Engineer: How does a small protein grip a surface that mixes acidic side chains, small polar groups and exposed hydrophobic patches? That is the problem at this site on an alanine acetyltransferase from Gammaproteobacteria.

The target sequence is: MNYESGIFRVRELRESDANSLFYMYSGSSSSAKYISTLPHDTVESTLSKIKQWRKWYSENAPKVCVYGVAASPDDLVFGLVVFVFNEQYAEIHFGISDQFSNQGIATELCRSGLQYLKSLGVNEVRTNPFIEHLASIRVLEKSGFSNHGTLKNHARFPTLGDGLFNCADMRISL

The starting minibinder, 80 residues long, is: SLENNIPPVRETVRIGDREIEVMLIQDDDTYYLVLNEGKKVLVKRLTKEEALKVAEGLKSVGHETEELRFLKEFIKKVMD

Predicted complex (target, then binder):
């Protein structure tokens, strides 16, 4: 994926993004509060993940793609967008640094991701945010997702506590 | 390894009535100034010389120094 809005861009991650990604998003407890994994504990952990994710860019039919969200034109990475490809539908997951919130970026990012998935021939997109992450649900609704109810005890959110948490079943037909 | 980077520095800098969250961050040879005023954020790529002066100003927050005065004027320029 390669997208440019004039405010942000979506691009492949580079190993040189590790420090920025760690401090802006992946290592920040506040920015990573509602993701299904723990925040990264070191810059080296983030670099290791970038190296792993970069291997998927060269695959013919990758199951997972992880792209960087960067400030435009300065190119500082401040977030991620993730696509998961299944036979019946794709998933979209995304997040940006708290510092960039409330500027309409998350909604535009989501829409750009949906446009990208449509260009790949994807007909349905799903995502399943934590049910109490109301800001994320609002972004998804503004992007055209419909709420299909609650997925009970669906996912782990290690920063929120032990066990499984309820998620919103959010879907859109492209 | 990226261990030759300047450690991130974060401070709140007051300029008149404005309170600005300032972060200096480095990716290899590229330096970034991040200015956050709540609903507005700016990113500015810095030269190494600018980054060193900004770092000195950030260390001086809470003290009336030439380094902090430079930082406040620099921020005003970037935001204008």
């Amino acid at each position: 994926m390669n997208y440019e809005s004039g405010i942000f861009r979506v691009r492949e991650l580079r190993e040189s993004d590790a420090n920025s990604l760690f401090y802006m998003y992946s290592g920040s407890s506040s920015s990573a509060k509602y993701i299904s994994t723990l925040p990264h504990d070191t810059v080296e952990s983030t670099l290791s993940k970038i190296k792993q994710w970069r291997k998927w860019y060269s695959e013919n039919a990758p199951k997972v793609c992880v792209y960087g969200v960067a400030a435009s034109p300065d190119d500082l990475v401040f977030g991620l967008v993730v696509f998961v490809f299944n036979e019946q539908y794709a998933e979209i997951h995304f997040g940006i640094s708290d510092q960039f919130s409330n500027q309409g970026i998350a909604t535009e990012l989501c829409r750009s991701g949906l446009q990208y998935l449509k260009s790949l021939g994807v007909n349905e997109v799903r995502t399943n945010p934590f049910i109490e992450h109301l800001a994320s649900i609002r972004v998804l609704e503004k992007s055209g997702f419909s709420n299909h109810g609650t997925l009970k005890n669906h996912a782990r959110f290690p920063t929120l506590g032990d066990g499984l948490f309820n998620c919103a079943d959010m879907r859109i037909s492209l | 390894s990226l261990e030759n980077n300047i450690p991130p520095v974060r401070e709140t800098v007051r300029i008149g009535d404005r309170e600005i969250e300032v972060m200096l961050i480095q990716d290899d040879d590229t330096y970034y100034l991040v200015l956050n005023e709540g609903k507005k954020v700016l990113v500015k790529r810095l030269t190494k010389e600018e980054a060193l002066k900004v770092a000195e100003g950030l260390k001086s927050v809470g003290h009336e120094t030439e380094e902090l005065r430079f930082l406040k004027e620099f921020i005003k320029k970037v935001m204008d």

Analyst: All the structures and binding effects here are computed, and none is measured. The binder starts with a loop and several strands against the target's helical stretch from S16 to M24, its loop from D74 to L76, and its F100. Each mutant is compared with the parent, the best design so far.

Engineer: What happens with D to L at position 27 and N to Y at position 36?

Analyst: The mutant ranks far worse. In the parent, binder D27 on strand 2 hydrogen-bonds to the side chain and backbone of target S20, while N36 on strand 3 only grazes target Q99. Leucine cannot form those side-chain bonds, but the mutant has no reliable placement, and either mutation could be responsible.

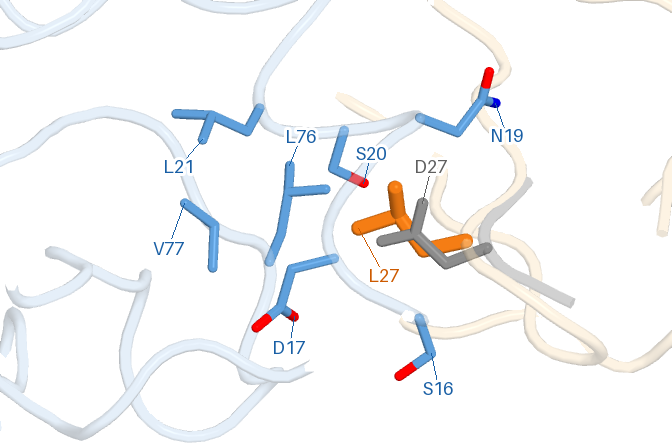
D to L at position 27, overlaid on the parent's pose near target S16, D17 and S20, with the old side chain gray, the new one orange and target residues blue. These views use one predicted model apiece and draw its polar contacts as dashes; only those that persist from model to model count as bonds in the text.

Engineer: And P to G at position 8?

Analyst: Predicted binding is about the same, so the parent stays. The binder's loop proline rests against target Y23, and glycine substitutes a backbone hydrogen bond to it. Binder R10 gains a salt bridge with target D98, while contacts with target S16 and A71 lapse. The gains and losses may cancel.

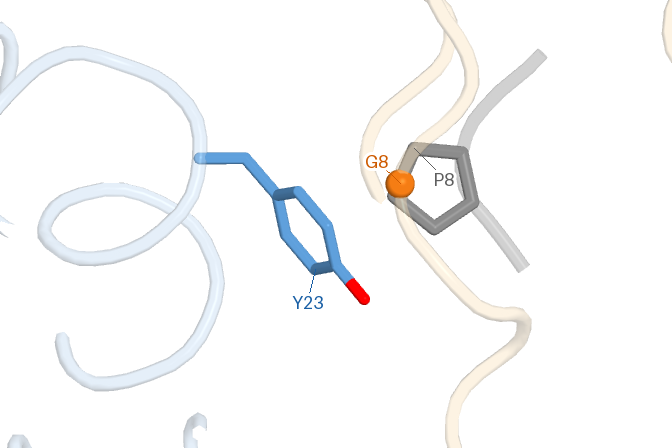
P to G at position 8, beside target Y23.

Engineer: What about K to S at position 44?

Analyst: It scores below the parent. Binder K44, on strand 4, only brushes target D74, yet the serine mutant cannot be placed with confidence. So faint a contact does not explain the result, though a positive charge may help near this acidic loop.

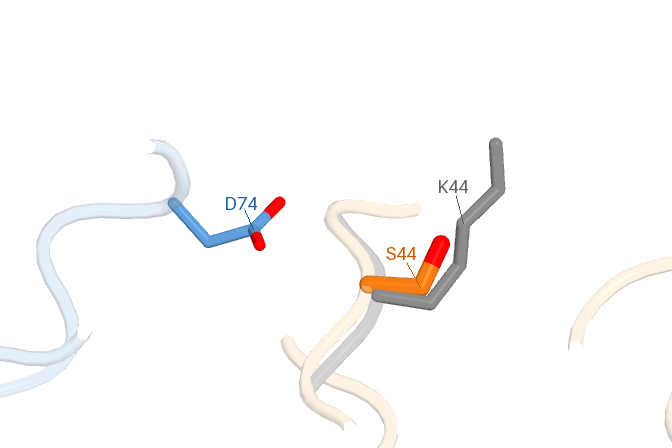
K to S at position 44, near target D74.

Engineer: How does D to N at position 27 fare?

Analyst: It is expected to enhance affinity, and this mutant becomes the parent. The binder's aspartate sits close to target D17, pairing two negative charges. Asparagine has nearly the same shape and keeps the hydrogen bonds to target S20 without the charge, so relief of repulsion is the likely benefit. Binder I6 also gains a backbone hydrogen bond to target N19, and binder P7 meets target Y23.

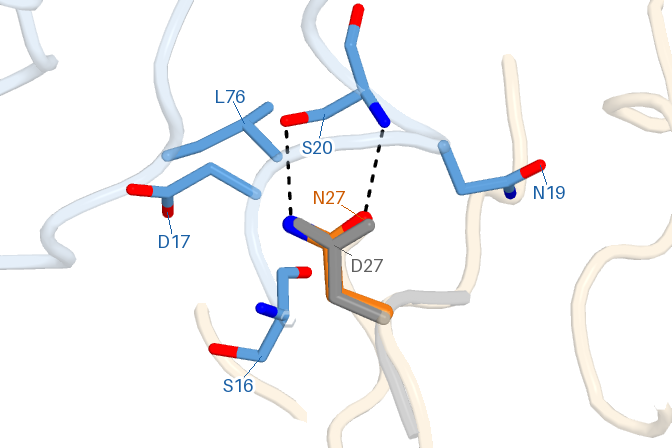
D to N at position 27, among target S16, D17, N19 and S20.

Engineer: What does N to K at position 27 do?

Analyst: Predicted binding is far weaker, and no dependable pose emerges. Lysine could in principle attract target D17, but it gives up the compact amide that bonds to target S20. Size and hydrogen-bond geometry seem to matter more here than an opposite charge.

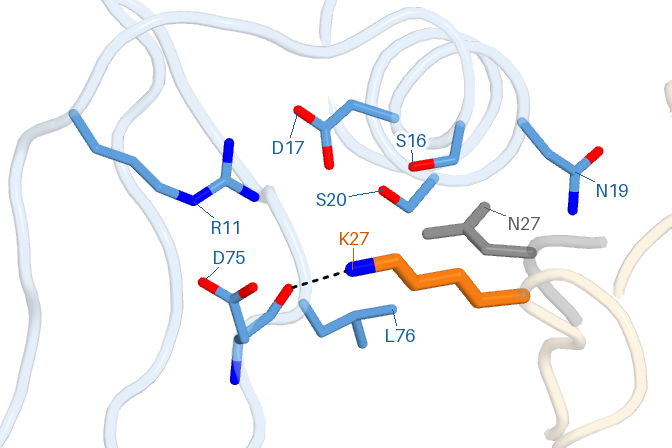
N to K at position 27, with target S16, D17 and S20.

Engineer: Take P to D at position 8 with N to H at position 27.

Analyst: That pair ranks far worse, and its placement is uncertain. It replaces the binder's proline against target Y23 with a charged group, and the amide at target S20 with a larger ring. Either could disturb the fit, and their effects cannot be separated.

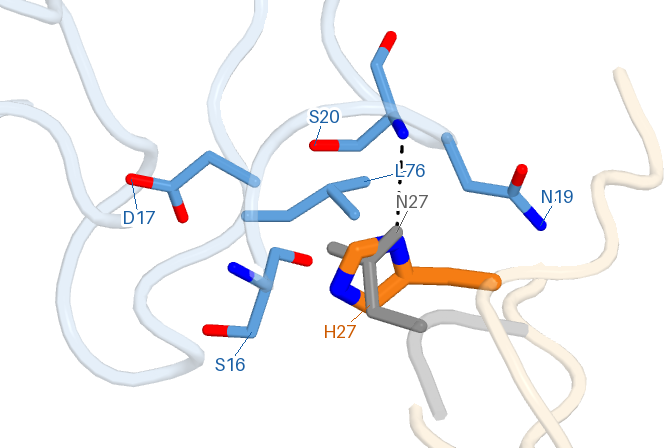
N to H at position 27, near target S16, D17 and S20.

Engineer: How about N to H at position 5 and M to F at position 23?

Analyst: The mutant scores far below the parent. Binder N5, in the loop, lies against target N19 and V43, whereas histidine hardly reaches N19. On strand 2, phenylalanine keeps the methionine's contact with target M24 and adds target Y23. However, the binder's loop loses its backbone bond to target N19 and the contact from P7. Either larger ring might be displacing that loop.

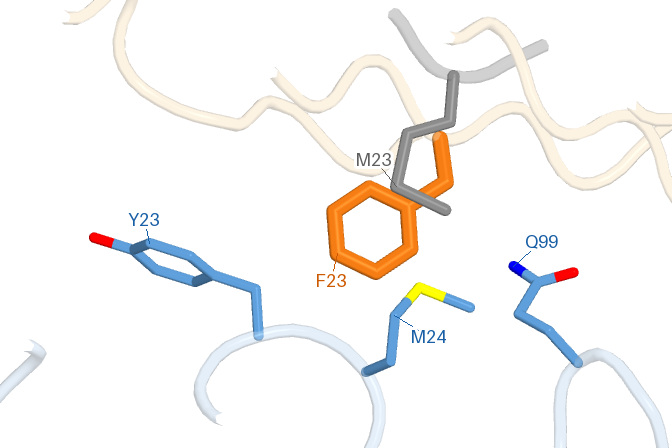
M to F at position 23, beside target Y23 and M24.

Engineer: And N to T at position 27 with N to D at position 36?

Analyst: Together they are expected to reduce affinity sharply. Threonine bonds to the backbone of target S16 and gives up the asparagine's bonds to target S20. Binder D36 remains as marginal at target Q99 as N36 is. Losing S20 is a plausible cause, although the added negative charge may contribute.

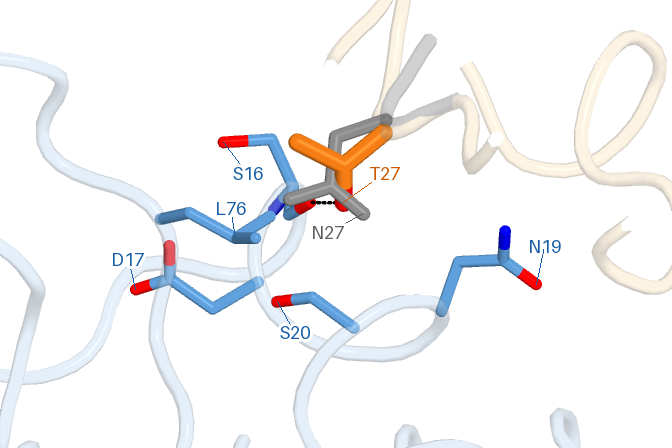
N to T at position 27, among target S16, D17 and S20.

Engineer: What comes of I to V at position 6 and Y to F at position 32?

Analyst: Predicted binding is stronger, and both mutations pass into the new parent. Valine preserves the binder loop's backbone bond to target N19. On strand 3, tyrosine lies against target D74 and L76, and phenylalanine touches D75 as well. Dropping the hydroxyl may let the ring settle more closely, but neither mutation is seen alone.

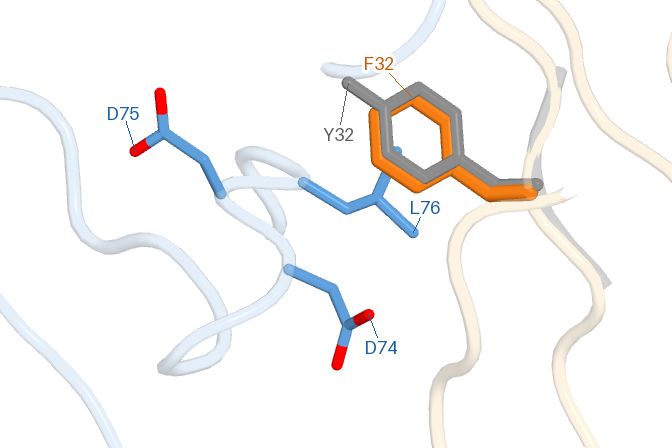
Y to F at position 32, against target D74, D75 and L76.

Engineer: What about P to L at position 7?

Analyst: It ranks worse. The binder's proline sits against target Y23, which leucine only skims. Binder R10 and I25 gain contacts with that tyrosine, but the loop loses its hold on target N19 and V43. A bulkier residue may shift the loop out of position.

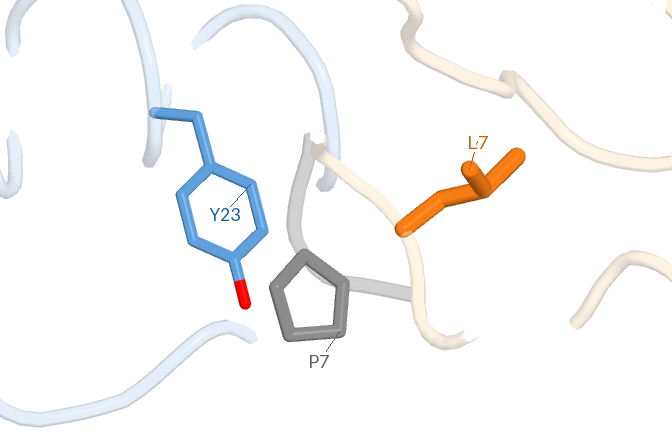
P to L at position 7, beside target Y23.

Engineer: Consider N to Q at position 36 and K to L at position 39.

Analyst: This mutant scores above the parent and replaces it. Binder N36, which in the parent bonds to the backbone of target Q99, gives way to a longer amide that bonds to its side chain. In the adjoining binder loop, lysine scarcely meets target Q103, while leucine rests against target N102. Binder N27 also comes into contact with target D17. Either mutation, or both, could supply the gain.

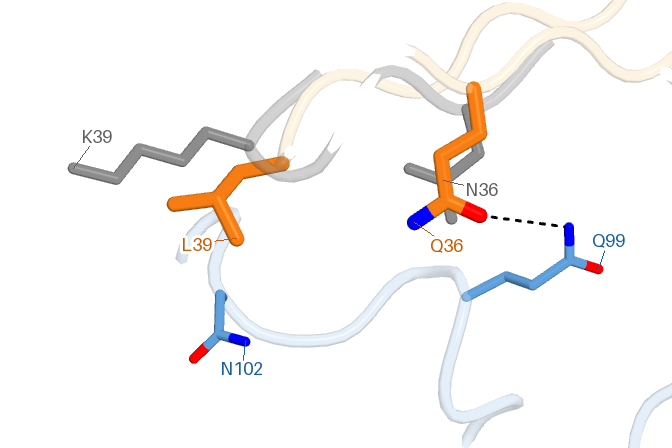
N to Q at position 36 and K to L at position 39, with target Q99 and N102.

Engineer: And P to A at position 7 with L to K at position 39?

Analyst: Predicted binding is essentially unchanged, and the parent stays. Alanine keeps the contact with target Y23, so a small side chain seems acceptable there. The restored lysine trades contact with target N102 for a backbone hydrogen bond to target Q103. This hints that binder Q36 matters more than L39, though the alanine complicates the comparison.

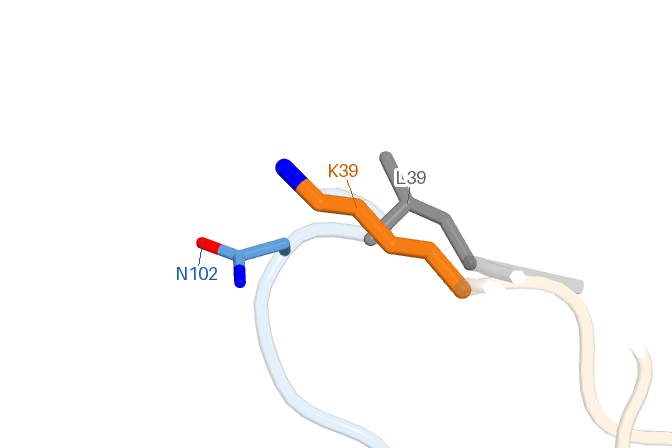
L to K at position 39, near target N102.

Engineer: What does R to F at position 45 do?

Analyst: It is expected to reduce affinity greatly. Both residues, on binder strand 4, lie against target D74 and bond to it through their backbone, so the local contacts do not explain the drop. Losing a positive charge near target D74 and D75 may matter. Elsewhere, binder N5 loses a hydrogen bond to target Y23, and binder N27 loses touch with target D17.

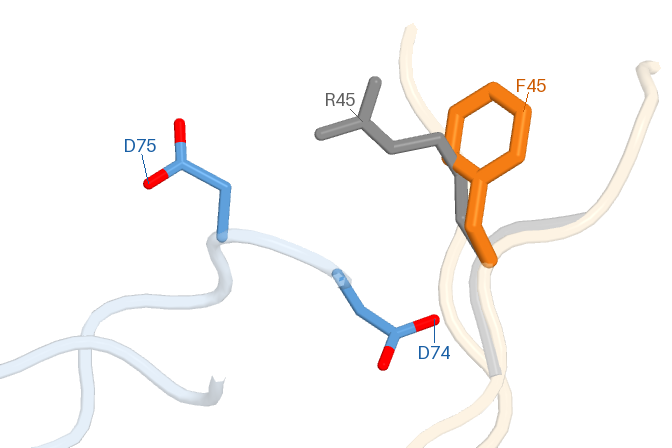
R to F at position 45, beside target D74 and D75.

Engineer: How do P to E at position 8 and V to T at position 43 fare?

Analyst: The pair scores far below the parent. Binder V43, on strand 4, nestles among target A71, D74, L76 and F100. Threonine hydrogen-bonds to D74 and still meets F100, but loses A71 and L76, suggesting that a hydroxyl suits this largely nonpolar patch poorly. Glutamate maintains contact with target Y23, yet binder positions 5 to 7 lose their grip on target N19 and Y23. Both mutations may carry a cost.

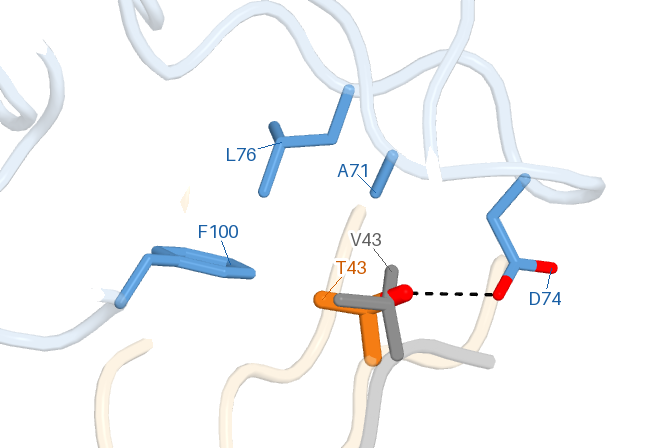
V to T at position 43, among target A71, D74, L76 and F100.

Engineer: What about V to F at position 41?

Analyst: Predicted binding is much weaker. The binder's valine, also on strand 4, touches target F100. Phenylalanine keeps that contact and reaches target I105, but binder Q36 loses its hydrogen bond to target Q99. The ring probably crowds its surroundings despite the added hydrophobic contact.

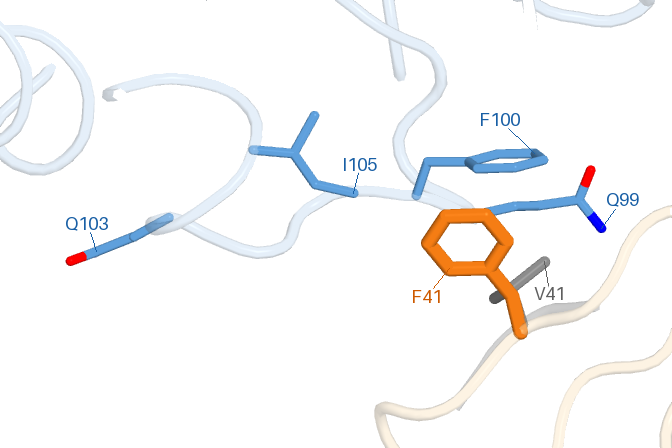
V to F at position 41, near target Q99, F100 and I105.

Engineer: Take N to S at position 27 and Q to K at position 36.

Analyst: The mutant ranks far worse. Serine, like threonine, bonds to the backbone of target S16 and abandons target S20. Lysine loses the glutamine's hydrogen bond and only grazes target D98 and Q99. Both amide anchors disappear together, so their separate costs are unknown.

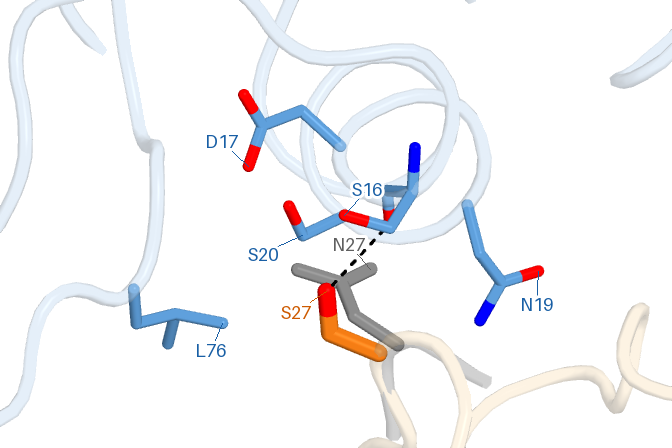
N to S at position 27, with target S16, D17 and S20.

Engineer: And V to L at position 41 with V to Y at position 43?

Analyst: These are expected to reduce affinity steeply, and the mutant has no trustworthy pose. Both binder valines touch target F100 in the parent, and both replacements are larger. Crowding is a reasonable inference, as is the loss of valine's preference for strands.

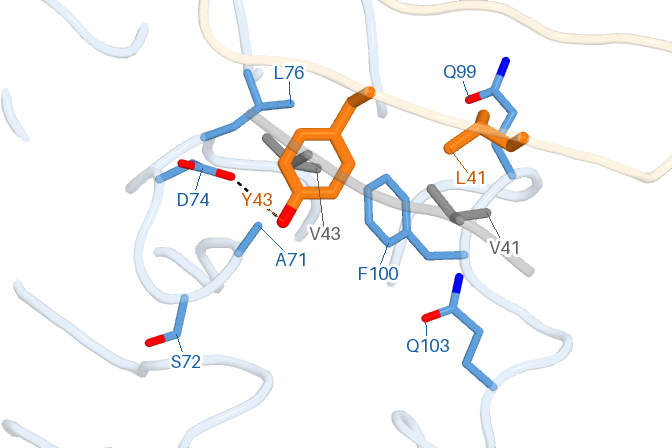
V to L at position 41 and V to Y at position 43, around target A71, L76 and F100.

Engineer: What happens with K to I at position 44?

Analyst: It scores below the parent. Isoleucine has as little contact with target D74 as the binder's lysine does, so the contacts give no explanation. Serine and isoleucine both remove the positive charge, which fits a longer-range electrostatic role or a role within the binder's fold.

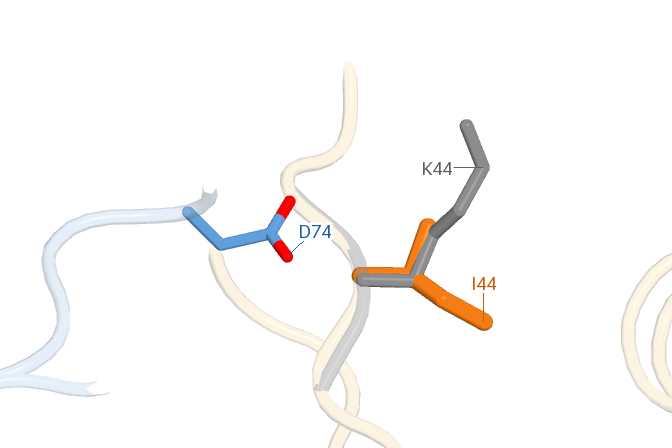
K to I at position 44, near target D74.

Engineer: Which design comes out best overall?

Analyst: The one carrying I to V at position 6, D to N at position 27, Y to F at position 32, N to Q at position 36 and K to L at position 39. It ranks far better than the start, and its interface is predicted with confidence.

Its sequence is: SLENNVPPVRETVRIGDREIEVMLIQNDDTYFLVLQEGLKVLVKRLTKEEALKVAEGLKSVGHETEELRFLKEFIKKVMD

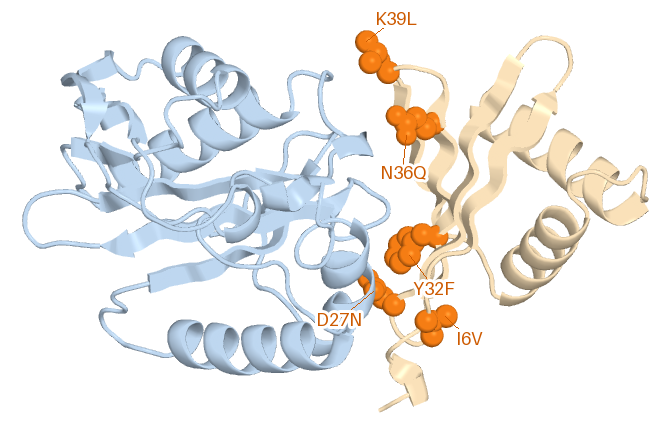
The whole final complex, with the target pale blue, the binder pale orange and the side chains that differ from the start as orange spheres.

Engineer: So what does this target want from a binder?

Analyst: The predictions favor a compact, neutral amide at binder position 27, bonding to target S20 without repelling D17. They favor valines at binder positions 41 and 43 against target F100 and its nonpolar neighbors, and positive residues at 44 and 45 near target D74. The binder's loop from 5 to 8 should stay close to target N19 and Y23. With less certainty, because they arrive in pairs, the predictions support phenylalanine at binder position 32 over the target's acidic loop and glutamine at 36 for target Q99. Binder position 39 appears more tolerant.

They disfavor charge at binder position 27, bulk at 7 and 41, and removing the positive charge at 44 or 45. Paired mutations also caution against a polar or large residue at 43.